Engineer: The target is a cold-shock protein from Streptomycetaceae: MSYDNKAEGQVKWFNSEKGFGFIAQDSEPDKPLPDVFVHYSAIIVEPGKYRELVDGQRVRFLITRGQKGLQAEEVEPLSKPVQGAHHRH
The starting nanobody is: EVQLVESGGGLVQPGGSLRLSCAASGRTSRIAIMAWFRQAPGQEREFVAGIRLSDGSTLYADSVRGRFTNSRDNSKNTLYLQMNSLRAEDTAVYYCAATKYDFDLSFQAPEPYDYWGQGTLVTVSS

Structure prediction before any mutation:
């Protein structure tokens, strides 16, 4: 079954050296949603930009449920990442 | 730095019980999650049970739910795995793992875990 709605949330933490982190999904206080794993390769960036996220960054993403848990795909930053070019990957 | 040392493995008959221990030492105040993984020959490392230290919540893999109990003794920095009703398919090397990264235990892959013990062998055989 395909859905055309994406989830939104905030980056809980992202470790640039390891290339992964977790996103806390937006949820109602009485209906918590699980954290979603994000690998750097799932981050949508403009050509020439780094595939990275910063703690607290707002993101929109697709959720894939795998055997090992929820994983984000097509992760789109919603707030502008600053111009700080970082060499990652 | 964190060191993890597992103990309690051995040979046991099907239906039997074992209790594994994982003693943690070093900078253990930085640990957010501790977990047990296991690996049988020719298999990938598999999540067994985890405990989130901030709230004490636990999660078990479906294959062990109802048979295994994860618990922690804060006074000794020791994680325990009580394994009951053991089956041949539980035969594996059991690893204790820990990480400083906080995340939902529903994510059961080994990638976020920074610290690993050397493992303890559990053999279930008649």

Analyst: All structures and outcomes here are computed predictions about the interface, not measurements.

Engineer: Numbering the nanobody sequentially, Tyr101 in CDR3 touches target Trp13 and Asn15, while Asp102 bonds to target Lys12 and Trp13. If we make Tyr101Val and Asp102Asn, do we lose affinity?

Analyst: Yes, predicted affinity falls sharply. No reliable pose emerges. Losing the ring or the charge could be responsible.

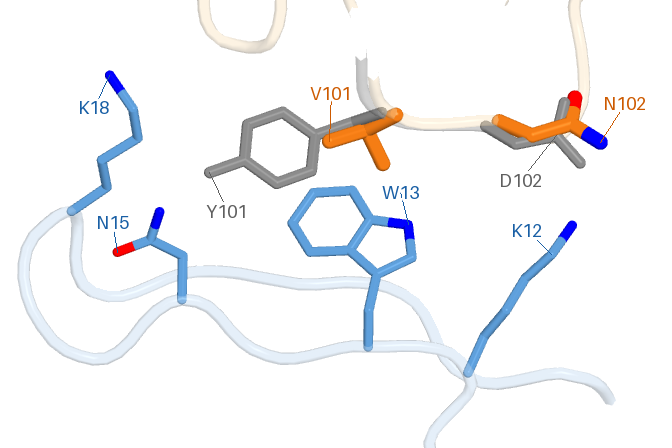
Tyr101Val and Asp102Asn are overlaid on the parent pose, with old side chains gray, new ones orange, and target Lys12, Trp13 and Asn15 blue. These views use one predicted model apiece and draw its polar contacts as dashes; the discussion ignores those that don't recur across predictions.

Engineer: Binder Phe103 and Phe107 both rest on target Phe22, and Phe107 also meets target Phe37 and Gly69. Is the variant with Phe103Leu and Phe107Leu a stronger binder?

Analyst: No, it is predicted to be far weaker, and its placement is uncertain. This aromatic patch probably wants a flat ring at one or both positions.

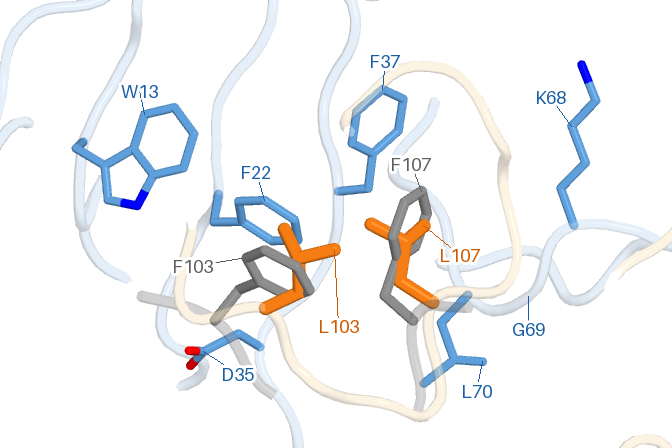
Phe103Leu and Phe107Leu appear with target Phe22, Phe37 and Gly69.

Engineer: Binder Ala109 lies against target Lys68. True or false: Ala109Trp changes binding very little.

Analyst: False; modelled binding deteriorates. There is no dependable pose, but tryptophan may be too bulky beside that target loop.

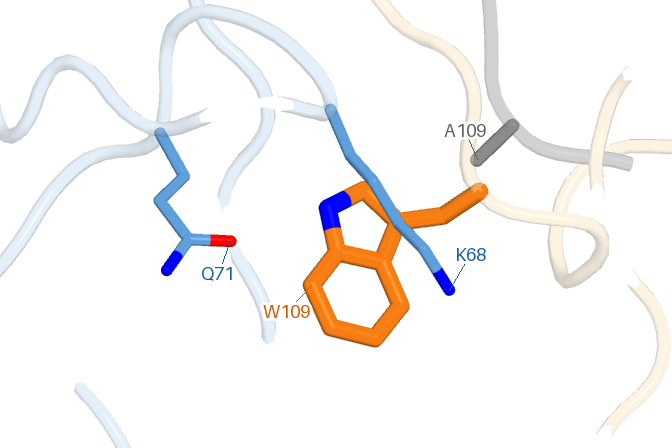
Ala109Trp is shown with target Lys68 and Gln71.

Engineer: Arg52 in CDR2 sits near the similarly charged target Lys12, and binder Pro112 touches target Phe22. Will the target be bound less tightly after Arg52Ser and Pro112Gly?

Analyst: Yes, much less tightly in the prediction, with no settled pose. Glycine may loosen CDR3 and outweigh any relief of repulsion, though the substitutions cannot be separated.

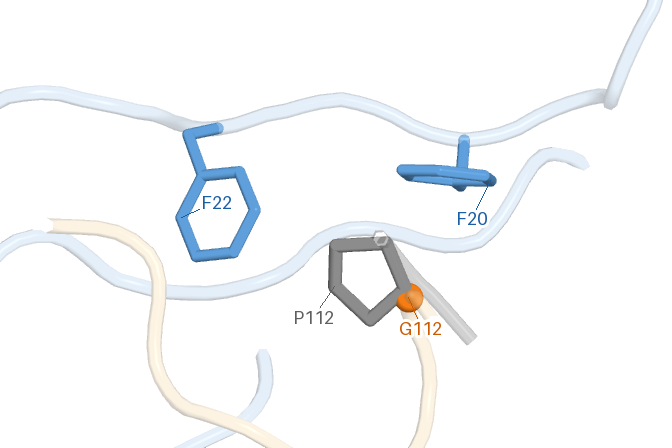
Pro112Gly is shown with target Phe20 and Phe22.

Engineer: Binder Asp102 forms a salt bridge with target Lys12. How does the Asp102Phe variant bind compared with the parent sequence?

Analyst: It is predicted to bind more weakly. The backbone hydrogen bond to target Trp13 survives, and binder Arg52 is no longer near Lys12, but the salt bridge goes. An acid probably suits that lysine better than a ring does.

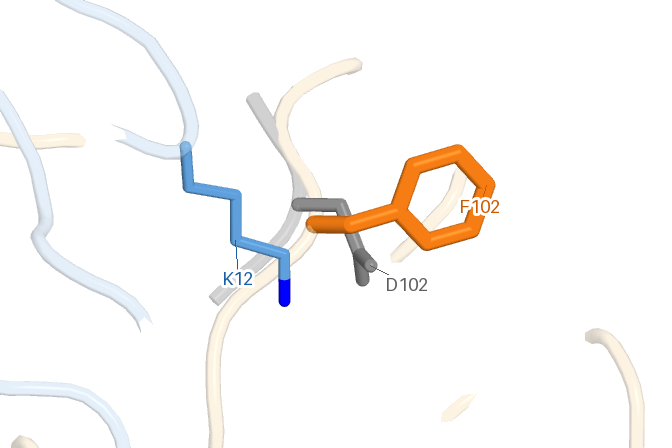
Asp102Phe appears beside target Lys12.

Engineer: Binder Phe103 and Phe107 cover the patch around target Phe22. Tell me whether the variant with Phe103Tyr and Phe107Tyr gains or loses affinity.

Analyst: It gains predicted affinity and becomes the parent sequence. Both rings keep their contacts, and Tyr107 adds target Lys68. Binder Glu111 pairs with that lysine and binder Ser106 hydrogen-bonds to the target's Asp35 backbone, although Asp102 loses its salt bridge. Tyrosine may help by adding a polar edge while preserving the ring, but neither substitution can take the credit alone.

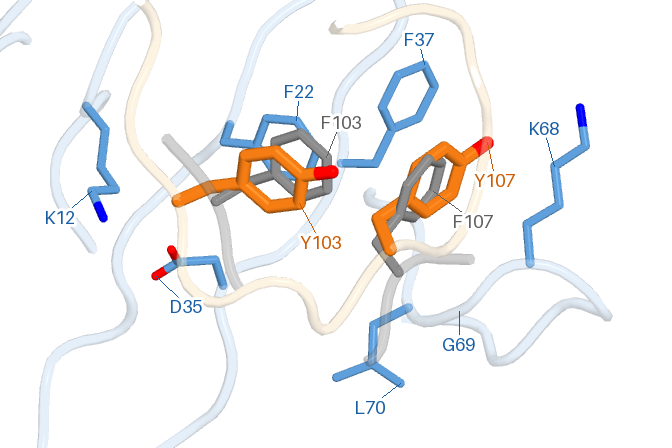
Phe103Tyr and Phe107Tyr appear with target Phe22, Asp35, Phe37 and Lys68.

Engineer: Binder Asp104 touches target Pro34 and hydrogen-bonds with target Asp35, despite their like charges. If we make Asp104Thr, do we lose affinity?

Analyst: No, predicted affinity is about the same, and the parent sequence stays. Threonine keeps the hydrogen bonds without the repulsion, Asp102 regains its salt bridge, and binder Ser106 bonds to target Leu70. Lost packing against target Pro34 and Gly69 may offset such gains.

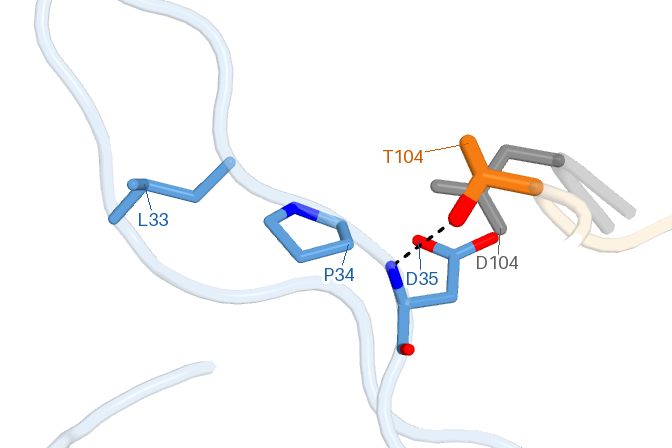
Asp104Thr is shown with target Leu33, Pro34 and Asp35.

Engineer: Binder Glu111 pairs with target Lys68, while binder Tyr113 has no consistent partner. Is the variant with Glu111Pro and Tyr113Arg a stronger binder?

Analyst: No, it is computed to be much weaker, with no trustworthy pose. Proline removes the acid and may distort the loop, while arginine might be repelled by the target's lysines.

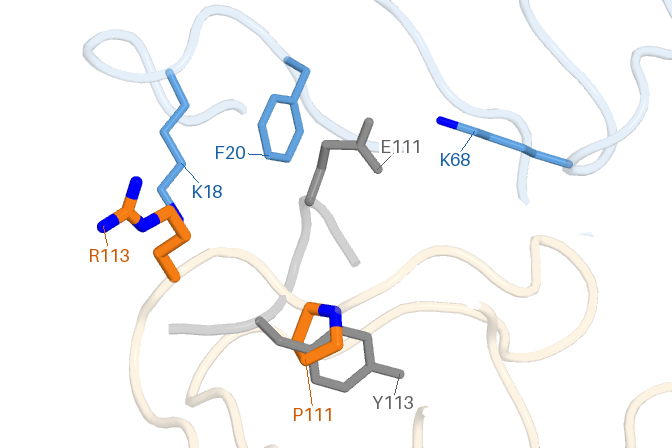
Glu111Pro and Tyr113Arg are overlaid on the parent pose with target Lys18, Phe20 and Lys68.

Engineer: Binder Tyr101 leans on target Trp13, and binder Ala109 on target Lys68. True or false: Tyr101Asp with Ala109Gly changes binding very little.

Analyst: False; predicted binding improves, and both are carried forward. Asp101 still meets Trp13, while Gly109 only grazes Lys68. The contacts do not explain the gain, though extra negative charge may suit a site bordered by lysines.

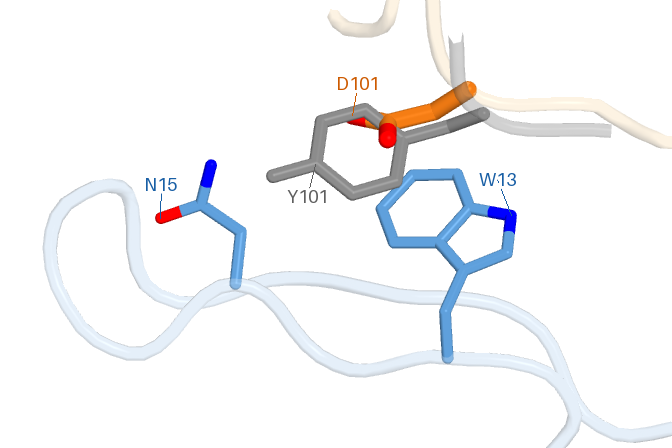
Tyr101Asp appears with target Trp13 and Asn15.

Engineer: Binder Tyr103 sits on target Phe22. Will the target be bound less tightly after Tyr103Asp?

Analyst: Yes, far less tightly, as modelled. Asp103 still reaches Phe22, and binder Gln108 gains packing against target Lys68, but a small charged group is probably a poor replacement for a ring against phenylalanine.

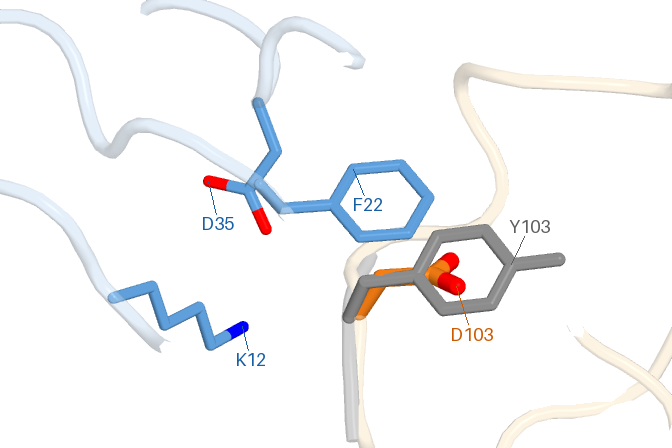
Tyr103Asp is shown with target Lys12, Phe22 and Asp35.

Engineer: Binder Asp102 bonds through its backbone to target Trp13, and binder Pro112 rests on target Phe20 and Phe22. Describe how the variant with Asp102Asn and Pro112Ser binds.

Analyst: It is expected to bind far more weakly than the parent sequence, and cannot be placed reliably. Serine lacks proline's rigid, nonpolar ring, though the lost charge at 102 could also matter.

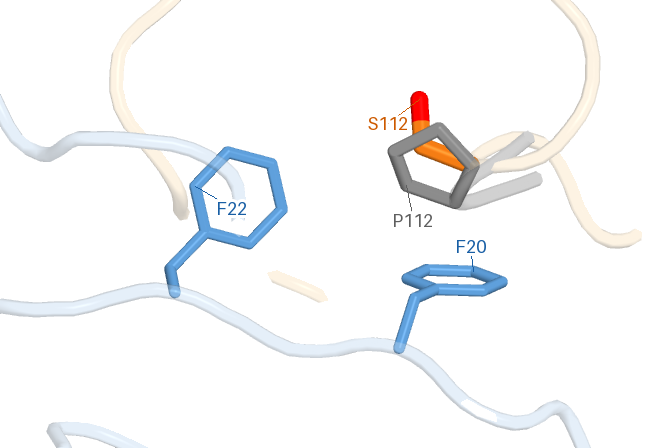
Pro112Ser appears with target Phe20 and Phe22.

Engineer: Binder Tyr107 contacts target Phe22, Phe37 and Lys68, sharing Phe22 with binder Pro112. Does the variant with Tyr107Asn and Pro112Gly gain or lose affinity?

Analyst: It loses a great deal of predicted affinity. No convincing pose remains, plausibly because both substitutions strip nonpolar surface from the aromatic contact.

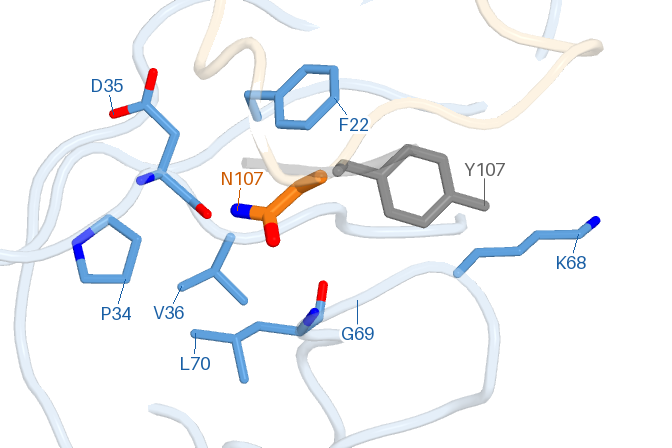
Tyr107Asn is overlaid on the parent pose with target Phe22, Asp35 and Lys68.

Engineer: Binder Asp104 still lies against target Pro34 and Asp35. If we make Asp104Thr in the current parent sequence, do we lose affinity?

Analyst: No, we are predicted to gain it, so Thr104 is kept. The hydrogen bonds to Asp35 persist, Asp102 recovers its salt bridge, binder Ser106 bonds to the target's Leu70 backbone, and binder Tyr107 reaches target Gln71. Removing the repulsion probably helps, but the earlier neutral result suggests that the benefit depends on the surrounding sequence.

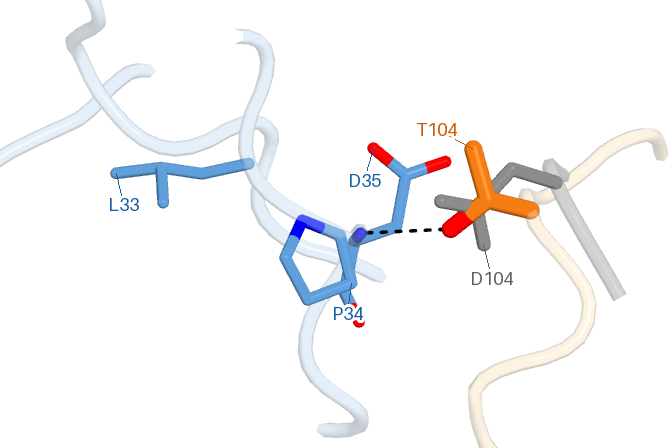
Asp104Thr appears beside target Leu33, Pro34 and Asp35.

Engineer: Binder Tyr103 now touches target Phe22 and Asp35. Is the Tyr103Phe variant a stronger binder?

Analyst: Yes, it is predicted to be stronger and becomes the parent sequence. The ring stays on Phe22 and no longer touches Asp35. The hydroxyl seems unhelpful here, hinting that the earlier paired gain owes more to Tyr107, though the background differs.

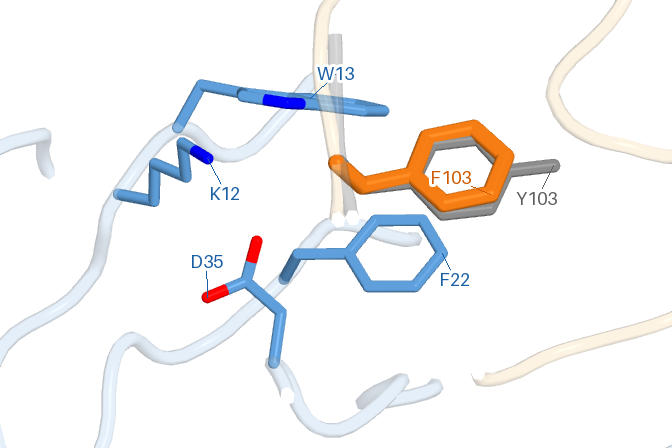
Tyr103Phe is shown with target Trp13, Phe22 and Asp35.

Engineer: Binder Asp101 touches target Trp13, and binder Thr104 hydrogen-bonds with target Asp35. True or false: Asp101Thr with Thr104Ile changes binding very little.

Analyst: False; computed binding deteriorates greatly. Thr101 still meets Trp13. Ile104 touches target Pro34 and Asp35 but has no hydroxyl to bond to the Asp35 backbone, and binder Asp102 loses both its salt bridge and its hydrogen bond. These polar losses may explain the drop, with either substitution contributing.

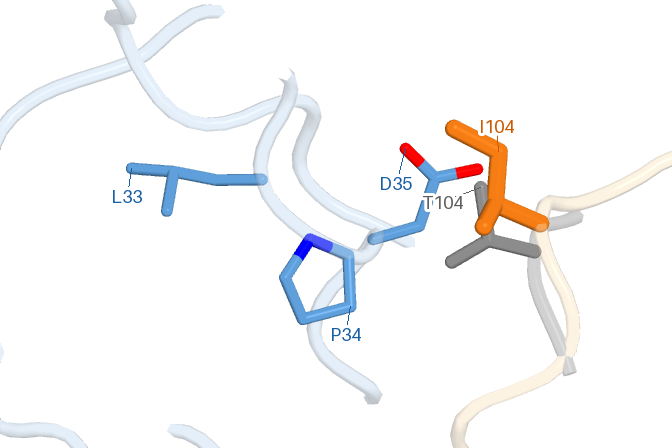
Thr104Ile appears with target Leu33, Pro34 and Asp35.

Engineer: Binder Pro110 just brushes target Lys68, and binder Asp114 forms a salt bridge with target Lys18. Will the target be bound less tightly after Pro110Phe and Asp114Asn?

Analyst: No, about equally tightly by prediction, and neither is kept. Phe110 finds no lasting contact, while Asn114 hydrogen-bonds to Lys18, perhaps making up for the salt bridge.

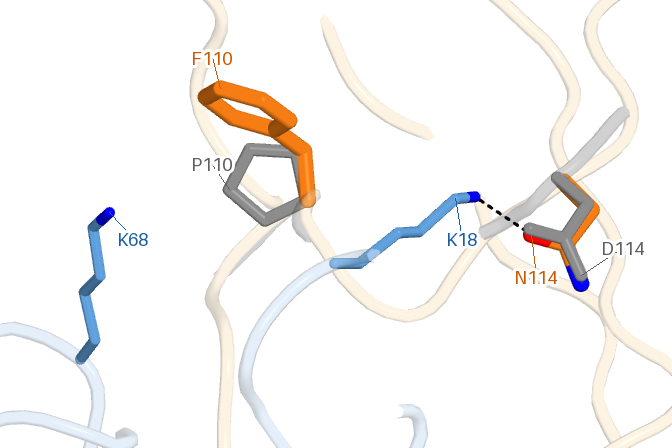
Pro110Phe and Asp114Asn are shown with target Lys18 and Lys68.

Engineer: Which design comes out best overall?

Analyst: The one carrying Tyr101Asp, Asp104Thr, Phe107Tyr and Ala109Gly. It has a confidently modelled interface and far better predicted binding than the start: EVQLVESGGGLVQPGGSLRLSCAASGRTSRIAIMAWFRQAPGQEREFVAGIRLSDGSTLYADSVRGRFTNSRDNSKNTLYLQMNSLRAEDTAVYYCAATKDDFTLSYQGPEPYDYWGQGTLVTVSS

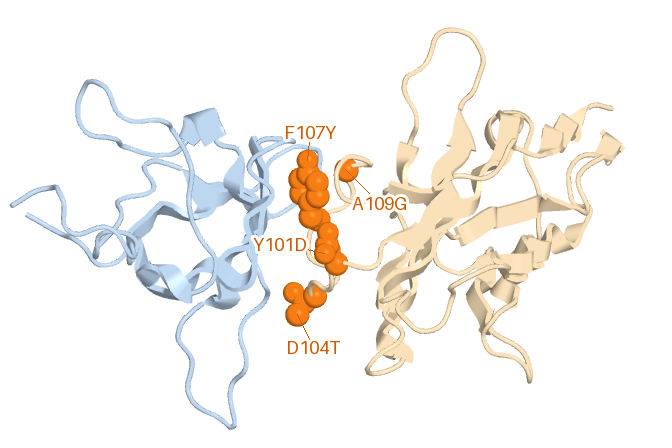
The final complex shows the target in pale blue and the binder in pale orange, with side chains that differ from the start as orange spheres.

Engineer: What does this target want from a binder?

Analyst: The predictions favor a CDR3 that covers target Phe20, Phe22 and Phe37 with rings: phenylalanine at 103, tyrosine at 107 and proline at 112. Around them, they favor acids at 102 and 111 facing target Lys12 and Lys68, and a neutral hydrogen-bonding threonine at 104 beside target Asp35. Binder Asp101 and Gly109 are favored as a pair, and position 114 appears to accept an acid or an amide opposite target Lys18.

They argue against aspartate at 103, phenylalanine at 102 and tryptophan at 109. Removing the ring at 107 or 112, or placing isoleucine at 104, also looks costly, although that evidence comes only from paired substitutions.